Side-chain requirements of a minibinder against a DUF2299 domain-containing protein

A site that mixes exposed hydrophobic side chains with charged and polar groups poses a double problem: a binder must cover the former without leaving the latter cut off from both water and hydrogen-bonding partners. The DUF2299 domain-containing protein of Sulfolobaceae presented such a surface, formed mostly of strands and loops, to a helical minibinder of 72 residues. All structures and outcomes here are model-based predictions, untested by experiment.

Target sequence: MNSKSNDNKILEWVKELGLTTNTPPQAREPFHIVAIPPQNAGPALEIVRPPNQNIYLVVMGIGIHQAHQDGLRGMKQEDRKKFLTELKYDLLKMGVDFAFMPLEGEIPQAIQISRMLLAEDLTPNDFINAVYLVRNAGLYTIFKFSDTFGSTQNKFQAIRYT

Starting binder sequence: MFLFILRYPSLTKQQKAEAIFTLLANSYRRLMAYYPDASEEKKQRIRDEFLKLNEYYFPDDEEISKEFKSIL

Folding the sequences together gives this model.
Amino acid sequence: MNSKSNDNKILEWVKELGLTTNTPPQAREPFHIVAIPPQNAGPALEIVRPPNQNIYLVVMGIGIHQAHQDGLRGMKQEDRKKFLTELKYDLLKMGVDFAFMPLEGEIPQAIQISRMLLAEDLTPNDFINAVYLVRNAGLYTIFKFSDTFGSTQNKFQAIRYT
Amino acid sequence: MFLFILRYPSLTKQQKAEAIFTLLANSYRRLMAYYPDASEEKKQRIRDEFLKLNEYYFPDDEEISKEFKSIL
Repeated sequence: MNSKSNDNKILEWVKELGLTTNTPPQAREPFHIVAIPPQNAGPALEIVRPPNQNIYLVVMGIGIHQAHQDGLRGMKQEDRKKFLTELKYDLLKMGVDFAFMPLEGEIPQAIQISRMLLAEDLTPNDFINAVYLVRNAGLYTIFKFSDTFGSTQNKFQAIRYT
Repeated sequence: MFLFILRYPSLTKQQKAEAIFTLLANSYRRLMAYYPDASEEKKQRIRDEFLKLNEYYFPDDEEISKEFKSIL
């Protein structure tokens, strides 16, 4: 099964999940879409197939609001470390790949969450599972910060292309 | 793939590379664990994908590229 056949399947599966798609204006990859939940029902995610690759990445970038970064700075070091360590363990248990950014340091600025899929033998169940794993981990992260530091006006941060 | 990381303005080039490396390494380990009974030909196809990802994301960083290859 060739890469364009899988690209088309992904577009149909995203449509069946009720997500709206955009192509980013600076997309460099042969396949790159932003998938947006309706009515601000959750953060957007991206699905990417890099050049000369037979893989798809399901990705969500979470920028940590400045007010929440300030909240982390105001915590005792022990409490901050406990909060961030517990979040890391929770993400590990959810079965997503993730990176705090920067990896080293006391205050993360952003978190990227992802799952990679082989295009070879790609099934609708594998794709849909990856989407929901990444989406749920992102929502969990956002709610974890909101529960601790309070809600912000920018509840779901996503890359928007207009 | 890592456009959010690459666009994040307050990260250094090294910090971005470390994040990308971490995500690629964990993706590789997860895929290999997901296909424990795959043929050696399929496992090699997976490694080849990651060799190409290594070239795509670390084309001018010999040290990071060498380290990434060592985990495959």

Each variant carried one substitution in the binder and was compared with the reference, meaning the best design so far, initially the starting sequence.

The variant with glutamate in place of Pro9 seemed, as modelled, to bind about as strongly as the reference. Neither residue made steady contact with the target from this loop position, and proline was retained.

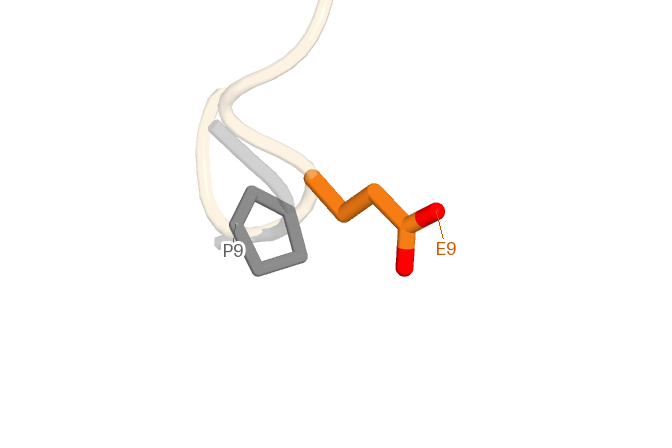
Glutamate (orange) in place of Pro9 (gray), with no target residue (blue in the close-ups) near enough to be drawn. Only one of the repeated predictions is pictured each time, with dashes for its possible hydrogen bonds; the description keeps to bonds found in a majority of the models.

With glutamine in place of Glu49, the predicted strength of binding persisted, and the reference stood. In the third helix, glutamate lay against target Gln53, Asn54 and Ile55 and hydrogen-bonded to the Asn54 backbone. The similarly shaped amide kept these contacts and added a hydrogen bond to Gln53, suggesting that the negative charge was dispensable.

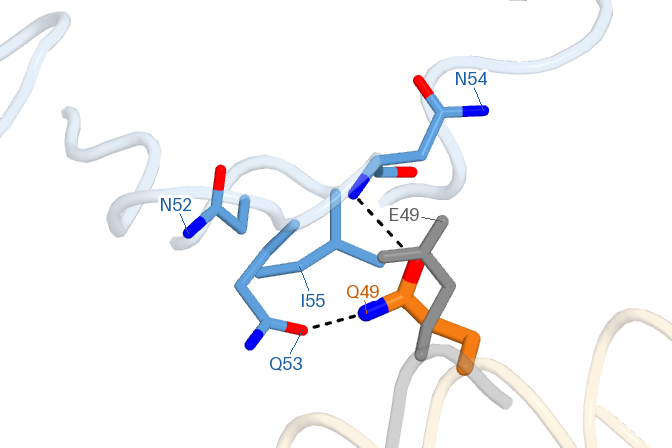
Glutamine in place of Glu49, beside target Asn52, Gln53, Asn54 and Ile55.

In the variant with glutamate in place of Leu6, computed recognition of the target roughly equalled that of the reference. This leucine of the first helix had no lasting partner on the target, and glutamate only grazed target Arg28. The substitution was not kept.

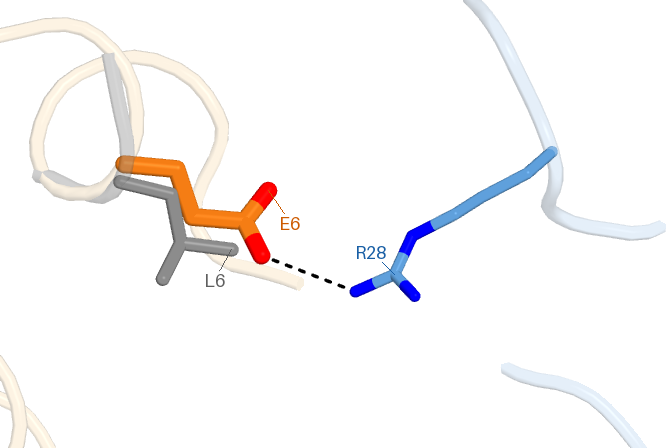
Glutamate in place of Leu6, near target Arg28.

In comparison to the reference, the binder carrying threonine in place of Leu23 showed a loss of predicted affinity and was set aside. From the second helix, leucine covered target Asp97, Phe98, Ala99 and Gln112, whereas threonine scarcely reached them. The shorter, more polar side chain probably left this patch of strand poorly filled.

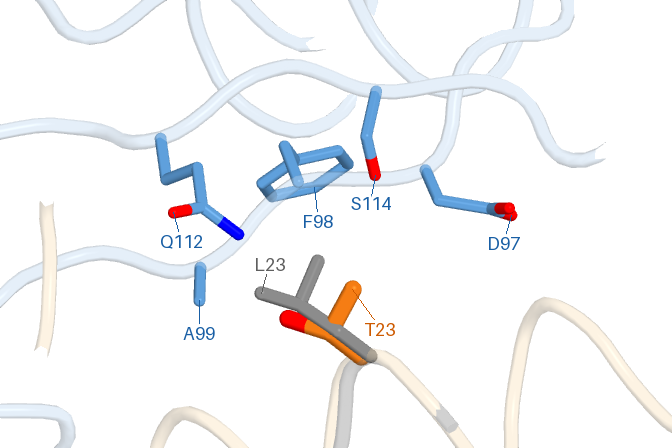
Threonine in place of Leu23, with target Asp97, Phe98, Ala99, Gln112 and Ser114.

The variant with aspartate in place of Glu18 was expected to bind about as well as the reference. Glutamate, in the second helix, only brushed target Leu103. Aspartate settled against it, but the closer contact brought no evident advantage and was not carried forward.

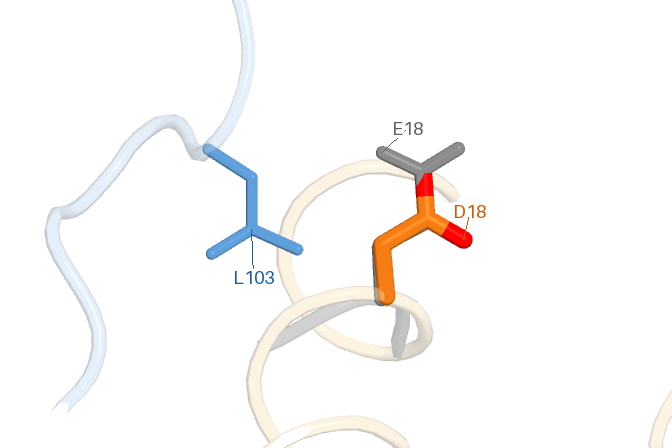
Aspartate in place of Glu18, next to target Leu103.

With aspartate in place of Arg30, the binder appeared in the prediction to hold the target about as strongly as the reference, which stayed unchanged. This arginine of the second helix formed a salt bridge with target Asp97 and hydrogen bonds to the backbone of Gly95 and Val96, but also lay against the like-charged target Arg115. Aspartate gave up all of these and sat near the acidic Asp97. Relief of the repulsion from Arg115 may have offset some of the loss, although the contacts did not fully explain the tolerance.

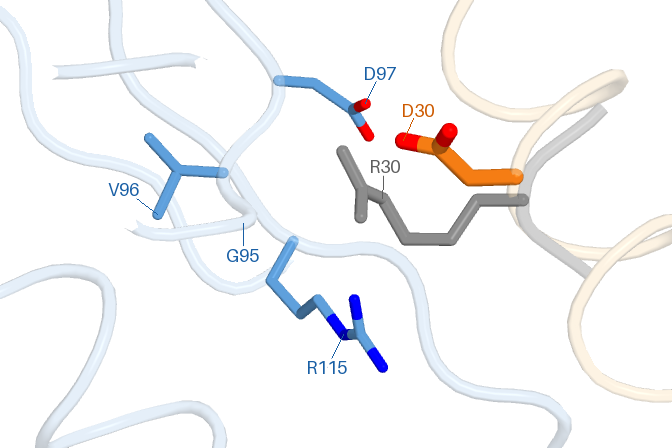
Aspartate in place of Arg30, with target Gly95, Val96, Asp97 and Arg115.

For the variant with aspartate in place of Tyr8, the computed strength of binding shrank, and the substitution was dropped. In the loop after the first helix, tyrosine rested on target Gln109 and Ala110 and hydrogen-bonded to the Gln109 backbone. Aspartate made only marginal contact with Gln109, while binder Phe4 shifted from target Met101 and Ala110 toward Val59 and Gln112. A carboxylate, costly to remove from water, may have been unsuited to the edge of this hydrophobic patch.

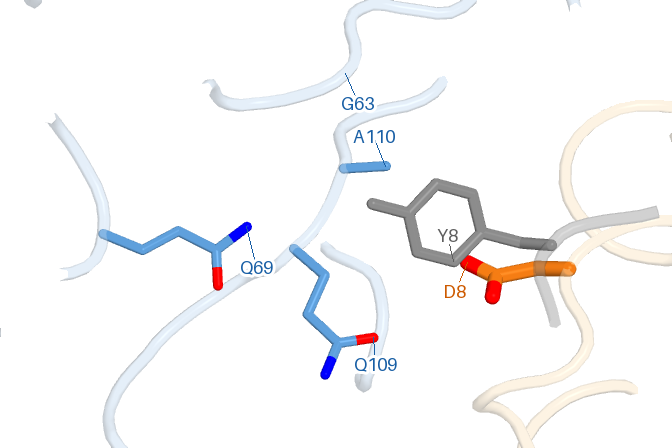
Aspartate in place of Tyr8, with target Gly63, Gln69, Gln109 and Ala110.

With glutamine in place of Met1, predicted recognition was on a par with the reference, and methionine stayed. Its contacts with target Val48 and Leu57 and its backbone hydrogen bond to Glu29 were lost, as glutamine only skimmed Arg28 and Glu29. Compensation may have come from binder Leu3 meeting target Val59 and binder Arg7 forming a salt bridge with target Glu46.

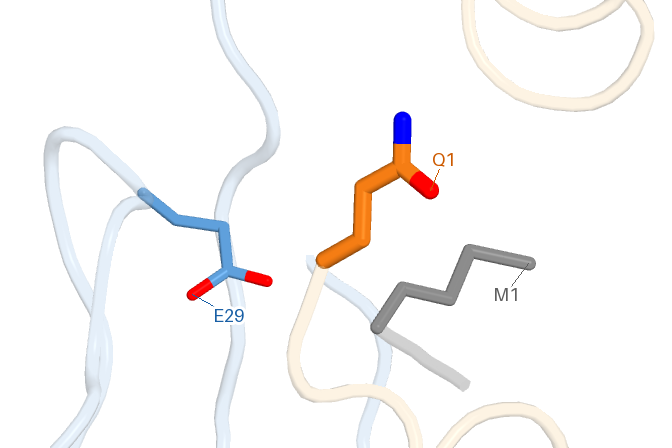
Glutamine in place of Met1, near target Glu29, with the old binder laid onto the new pose.

Relative to the reference, the binder carrying lysine in place of Leu53 showed a large loss of predicted affinity and was discarded. Leucine, in the third helix, sat against target Pro50 and Gln53. The variant could not be placed reliably on the target, so its contacts remained unknown. A plausible cause was the cost of burying a charge near hydrophobic target residues such as Ile55, Leu57 and Met116.

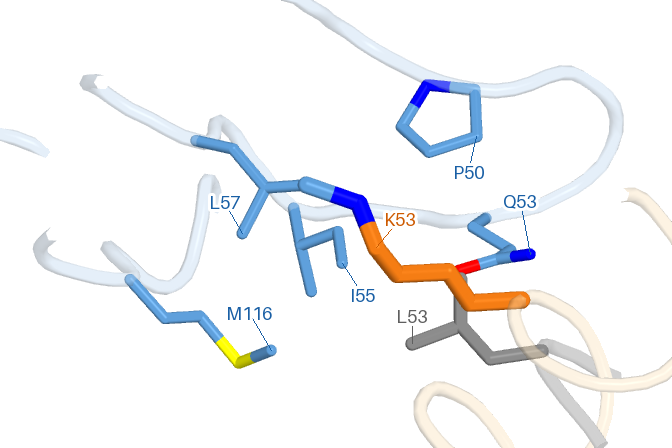
Lysine in place of Leu53, with target Pro50, Gln53, Ile55, Leu57 and Met116.

Valine in place of Thr22 was expected to give binding much like that of the reference, and was not adopted. Both of these branched residues leaned on target Leu103 from the second helix, so the choice between a hydroxyl and a methyl group apparently mattered little.

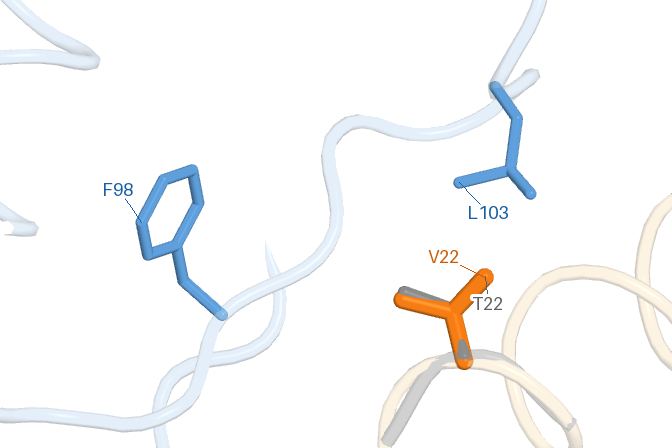
Valine in place of Thr22, beside target Phe98 and Leu103.

The variant with tyrosine in place of Glu49 seemed, by computation, to bind less strongly than the reference and was rejected. The ring touched target Asn54, Ile55 and Leu118, but the contact with Gln53 and the hydrogen bond to the Asn54 backbone disappeared. Glutamine had preserved both, which suggested that they were worth more than the added aromatic surface.

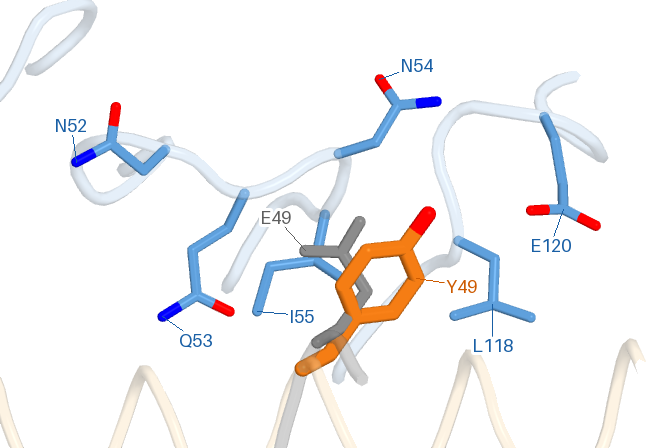
Tyrosine in place of Glu49, with target Gln53, Asn54, Ile55 and Leu118.

For isoleucine in place of Leu23, the modelled strength of binding held level, leaving the reference as it was. Isoleucine still covered target Asp97, Phe98 and Ala99, though no longer Gln112. Set beside the threonine result, this implied that hydrophobic bulk mattered more here than the position of the branch.

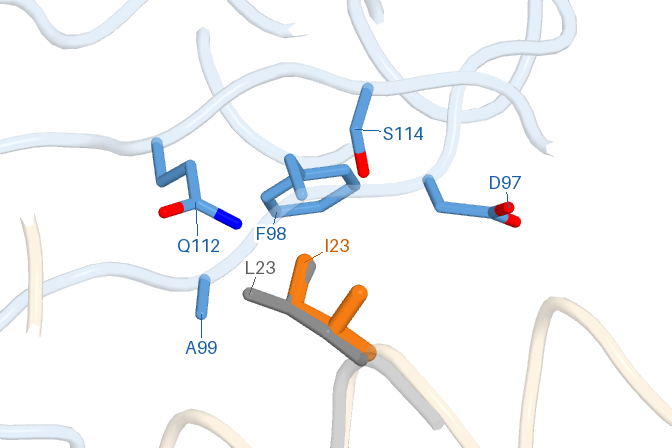
Isoleucine in place of Leu23, with target Asp97, Phe98, Ala99, Gln112 and Ser114.

In the variant with histidine in place of Glu49, predicted recognition was poorer than in the reference, so glutamate remained. Like tyrosine, histidine lay against target Asn54 and Ile55 but lost Gln53 and the hydrogen bond to the Asn54 backbone. A rigid ring was presumably less able than a flexible chain to bring a polar group to this loop.

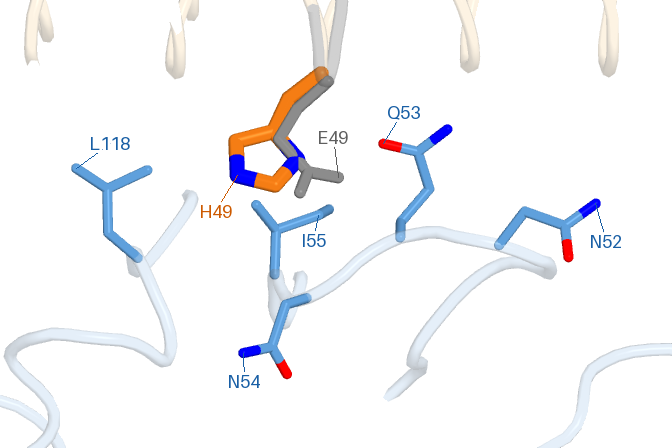
Histidine in place of Glu49, with target Asn52, Gln53, Asn54, Ile55 and Leu118.

Compared with the reference, the binder carrying phenylalanine in place of Arg30 lost computed affinity and was not kept. The ring stayed against target Arg115 but made none of the polar contacts of arginine, and the salt bridge from binder Lys42 to target Asp121 also broke. Since aspartate had shed the contacts of arginine without penalty, the likelier difficulty was a bulky nonpolar ring in charged surroundings.

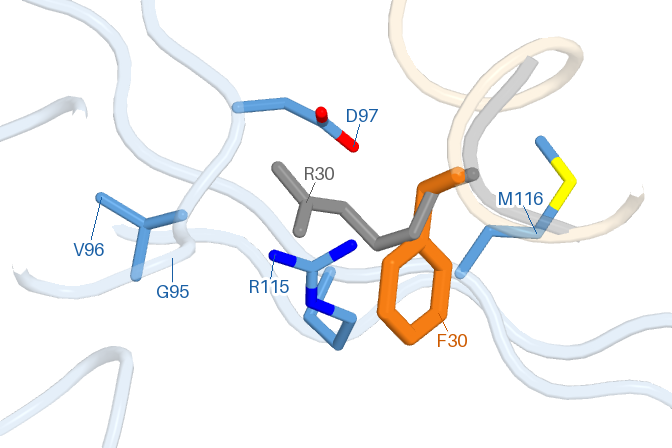
Phenylalanine in place of Arg30, with target Gly95, Val96, Asp97, Arg115 and Met116.

The variant with tryptophan in place of Ala19 was predicted to bind far less avidly than the reference and was abandoned. Alanine, in the second helix, touched target Met101, while tryptophan also reached Ala99, Leu103 and Gln112. However, binder Gln15 left target Pro102, and binder Arg30 and Lys42 lost their respective polar links to target Gly95 and Asp121. The indole probably acted as a wedge where the helix approached the target closely, making local contacts at the expense of the overall fit.

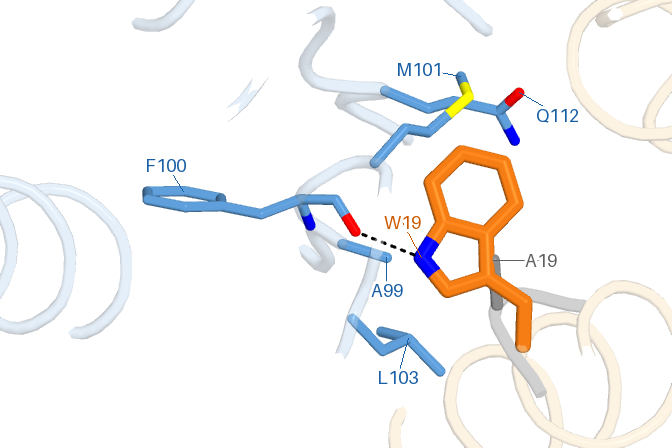
Tryptophan in place of Ala19, with target Ala99, Phe100, Met101, Leu103 and Gln112.

With glutamine in place of Tyr8, the binder seemed, as modelled, to bind more strongly than the reference, and it became the new reference. Glutamine kept the contact with target Ala110 but not those with Gln109, and binder Phe4 gained target Gln112 without giving up its other partners. The contacts did not clearly explain the gain. The contrast with aspartate suggested that the ring was dispensable and that a neutral amide suited this position better than a short acid.

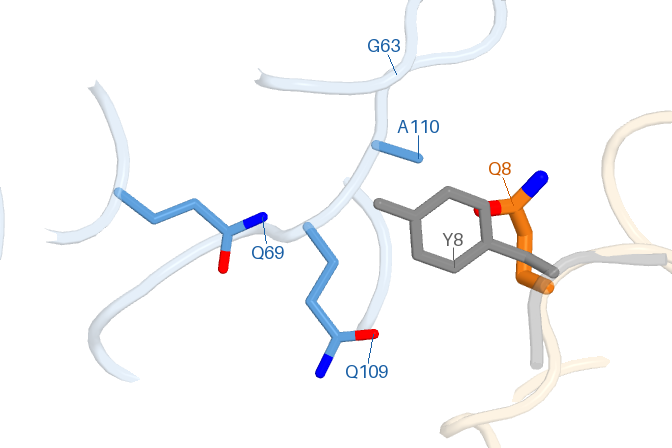
Glutamine in place of Tyr8, with target Gly63, Gln69, Gln109 and Ala110.

For asparagine in place of Asp37, introduced alongside Gln8, the predicted strength of binding was essentially unchanged. Neither residue engaged the target steadily from the loop between the second and third helices, and aspartate was retained.

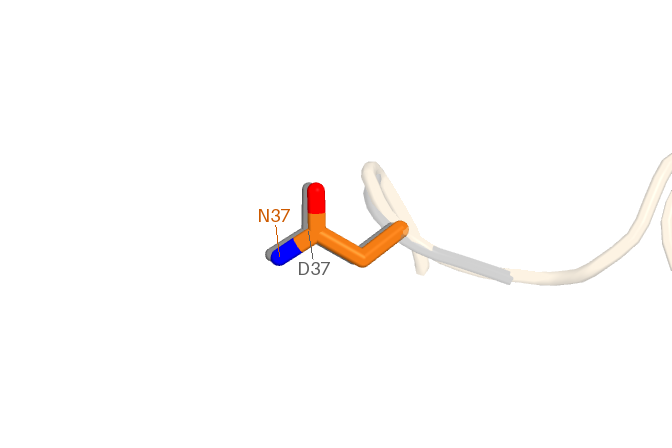
Asparagine in place of Asp37, with no target residue near enough to be drawn.

In the variant with arginine in place of Tyr56, predicted recognition was greatly improved over the reference, and the substitution was kept. Tyrosine, in the third helix, had rested on target Pro50 and Pro51. Arginine stayed against Pro51 and hydrogen-bonded to its backbone, whose carbonyl is a natural acceptor for a guanidinium group. Binder Met1 also gained contacts with target Val48, Pro50 and Ile55. Together these changes may have outweighed the separation of binder Phe4, Gln8 and Ala19 from target Gln112, Ala110 and Met101, respectively.

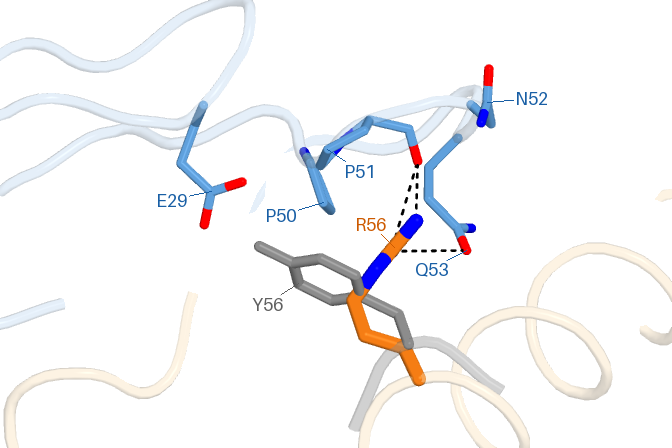
Arginine in place of Tyr56, with target Glu29, Pro50, Pro51, Asn52 and Gln53.

The best design thus combined glutamine in place of Tyr8 with arginine in place of Tyr56. It was predicted to bind far better than the starting binder, and its interface was modelled with confidence.

Final binder sequence: MFLFILRQPSLTKQQKAEAIFTLLANSYRRLMAYYPDASEEKKQRIRDEFLKLNERYFPDDEEISKEFKSIL

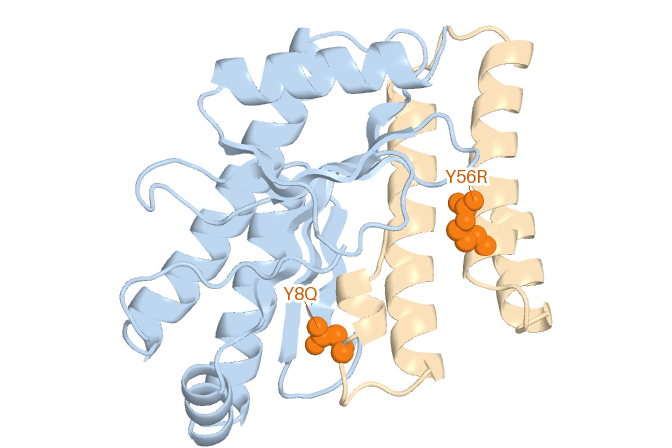
The whole final complex, with the target pale blue, the binder pale orange and the substituted side chains Gln8 and Arg56 as orange spheres.

Overall, the predictions favored a binder that laid hydrophobic side chains over the target's strands and offered flexible polar ones to its loops. On the binder, this meant leucine or isoleucine at position 23, leucine at 53 and the small alanine at 19. Around them, the preferred residues were glutamate or glutamine at 49 to reach the backbone of target Asn54, arginine at 56 to reach that of target Pro51, and neutral glutamine at 8. The modelled interface also rested on positions that were never varied: binder Phe4, Ile5 and Leu11 around target Met101, binder Leu31 and Phe50 on target Met116, and binder Lys42 and Arg45 paired with target Asp121 and Glu120.

The predictions weighed most heavily against lysine at binder position 53 and tryptophan at 19, and also disfavored threonine at 23, aspartate at 8 and aromatic rings at 30 or 49. The substitutions tried at 1, 6, 9, 18, 22 and 37 made little difference. Matching the size and polarity of each side chain to its local surface appeared to count for more than simply touching more of the target.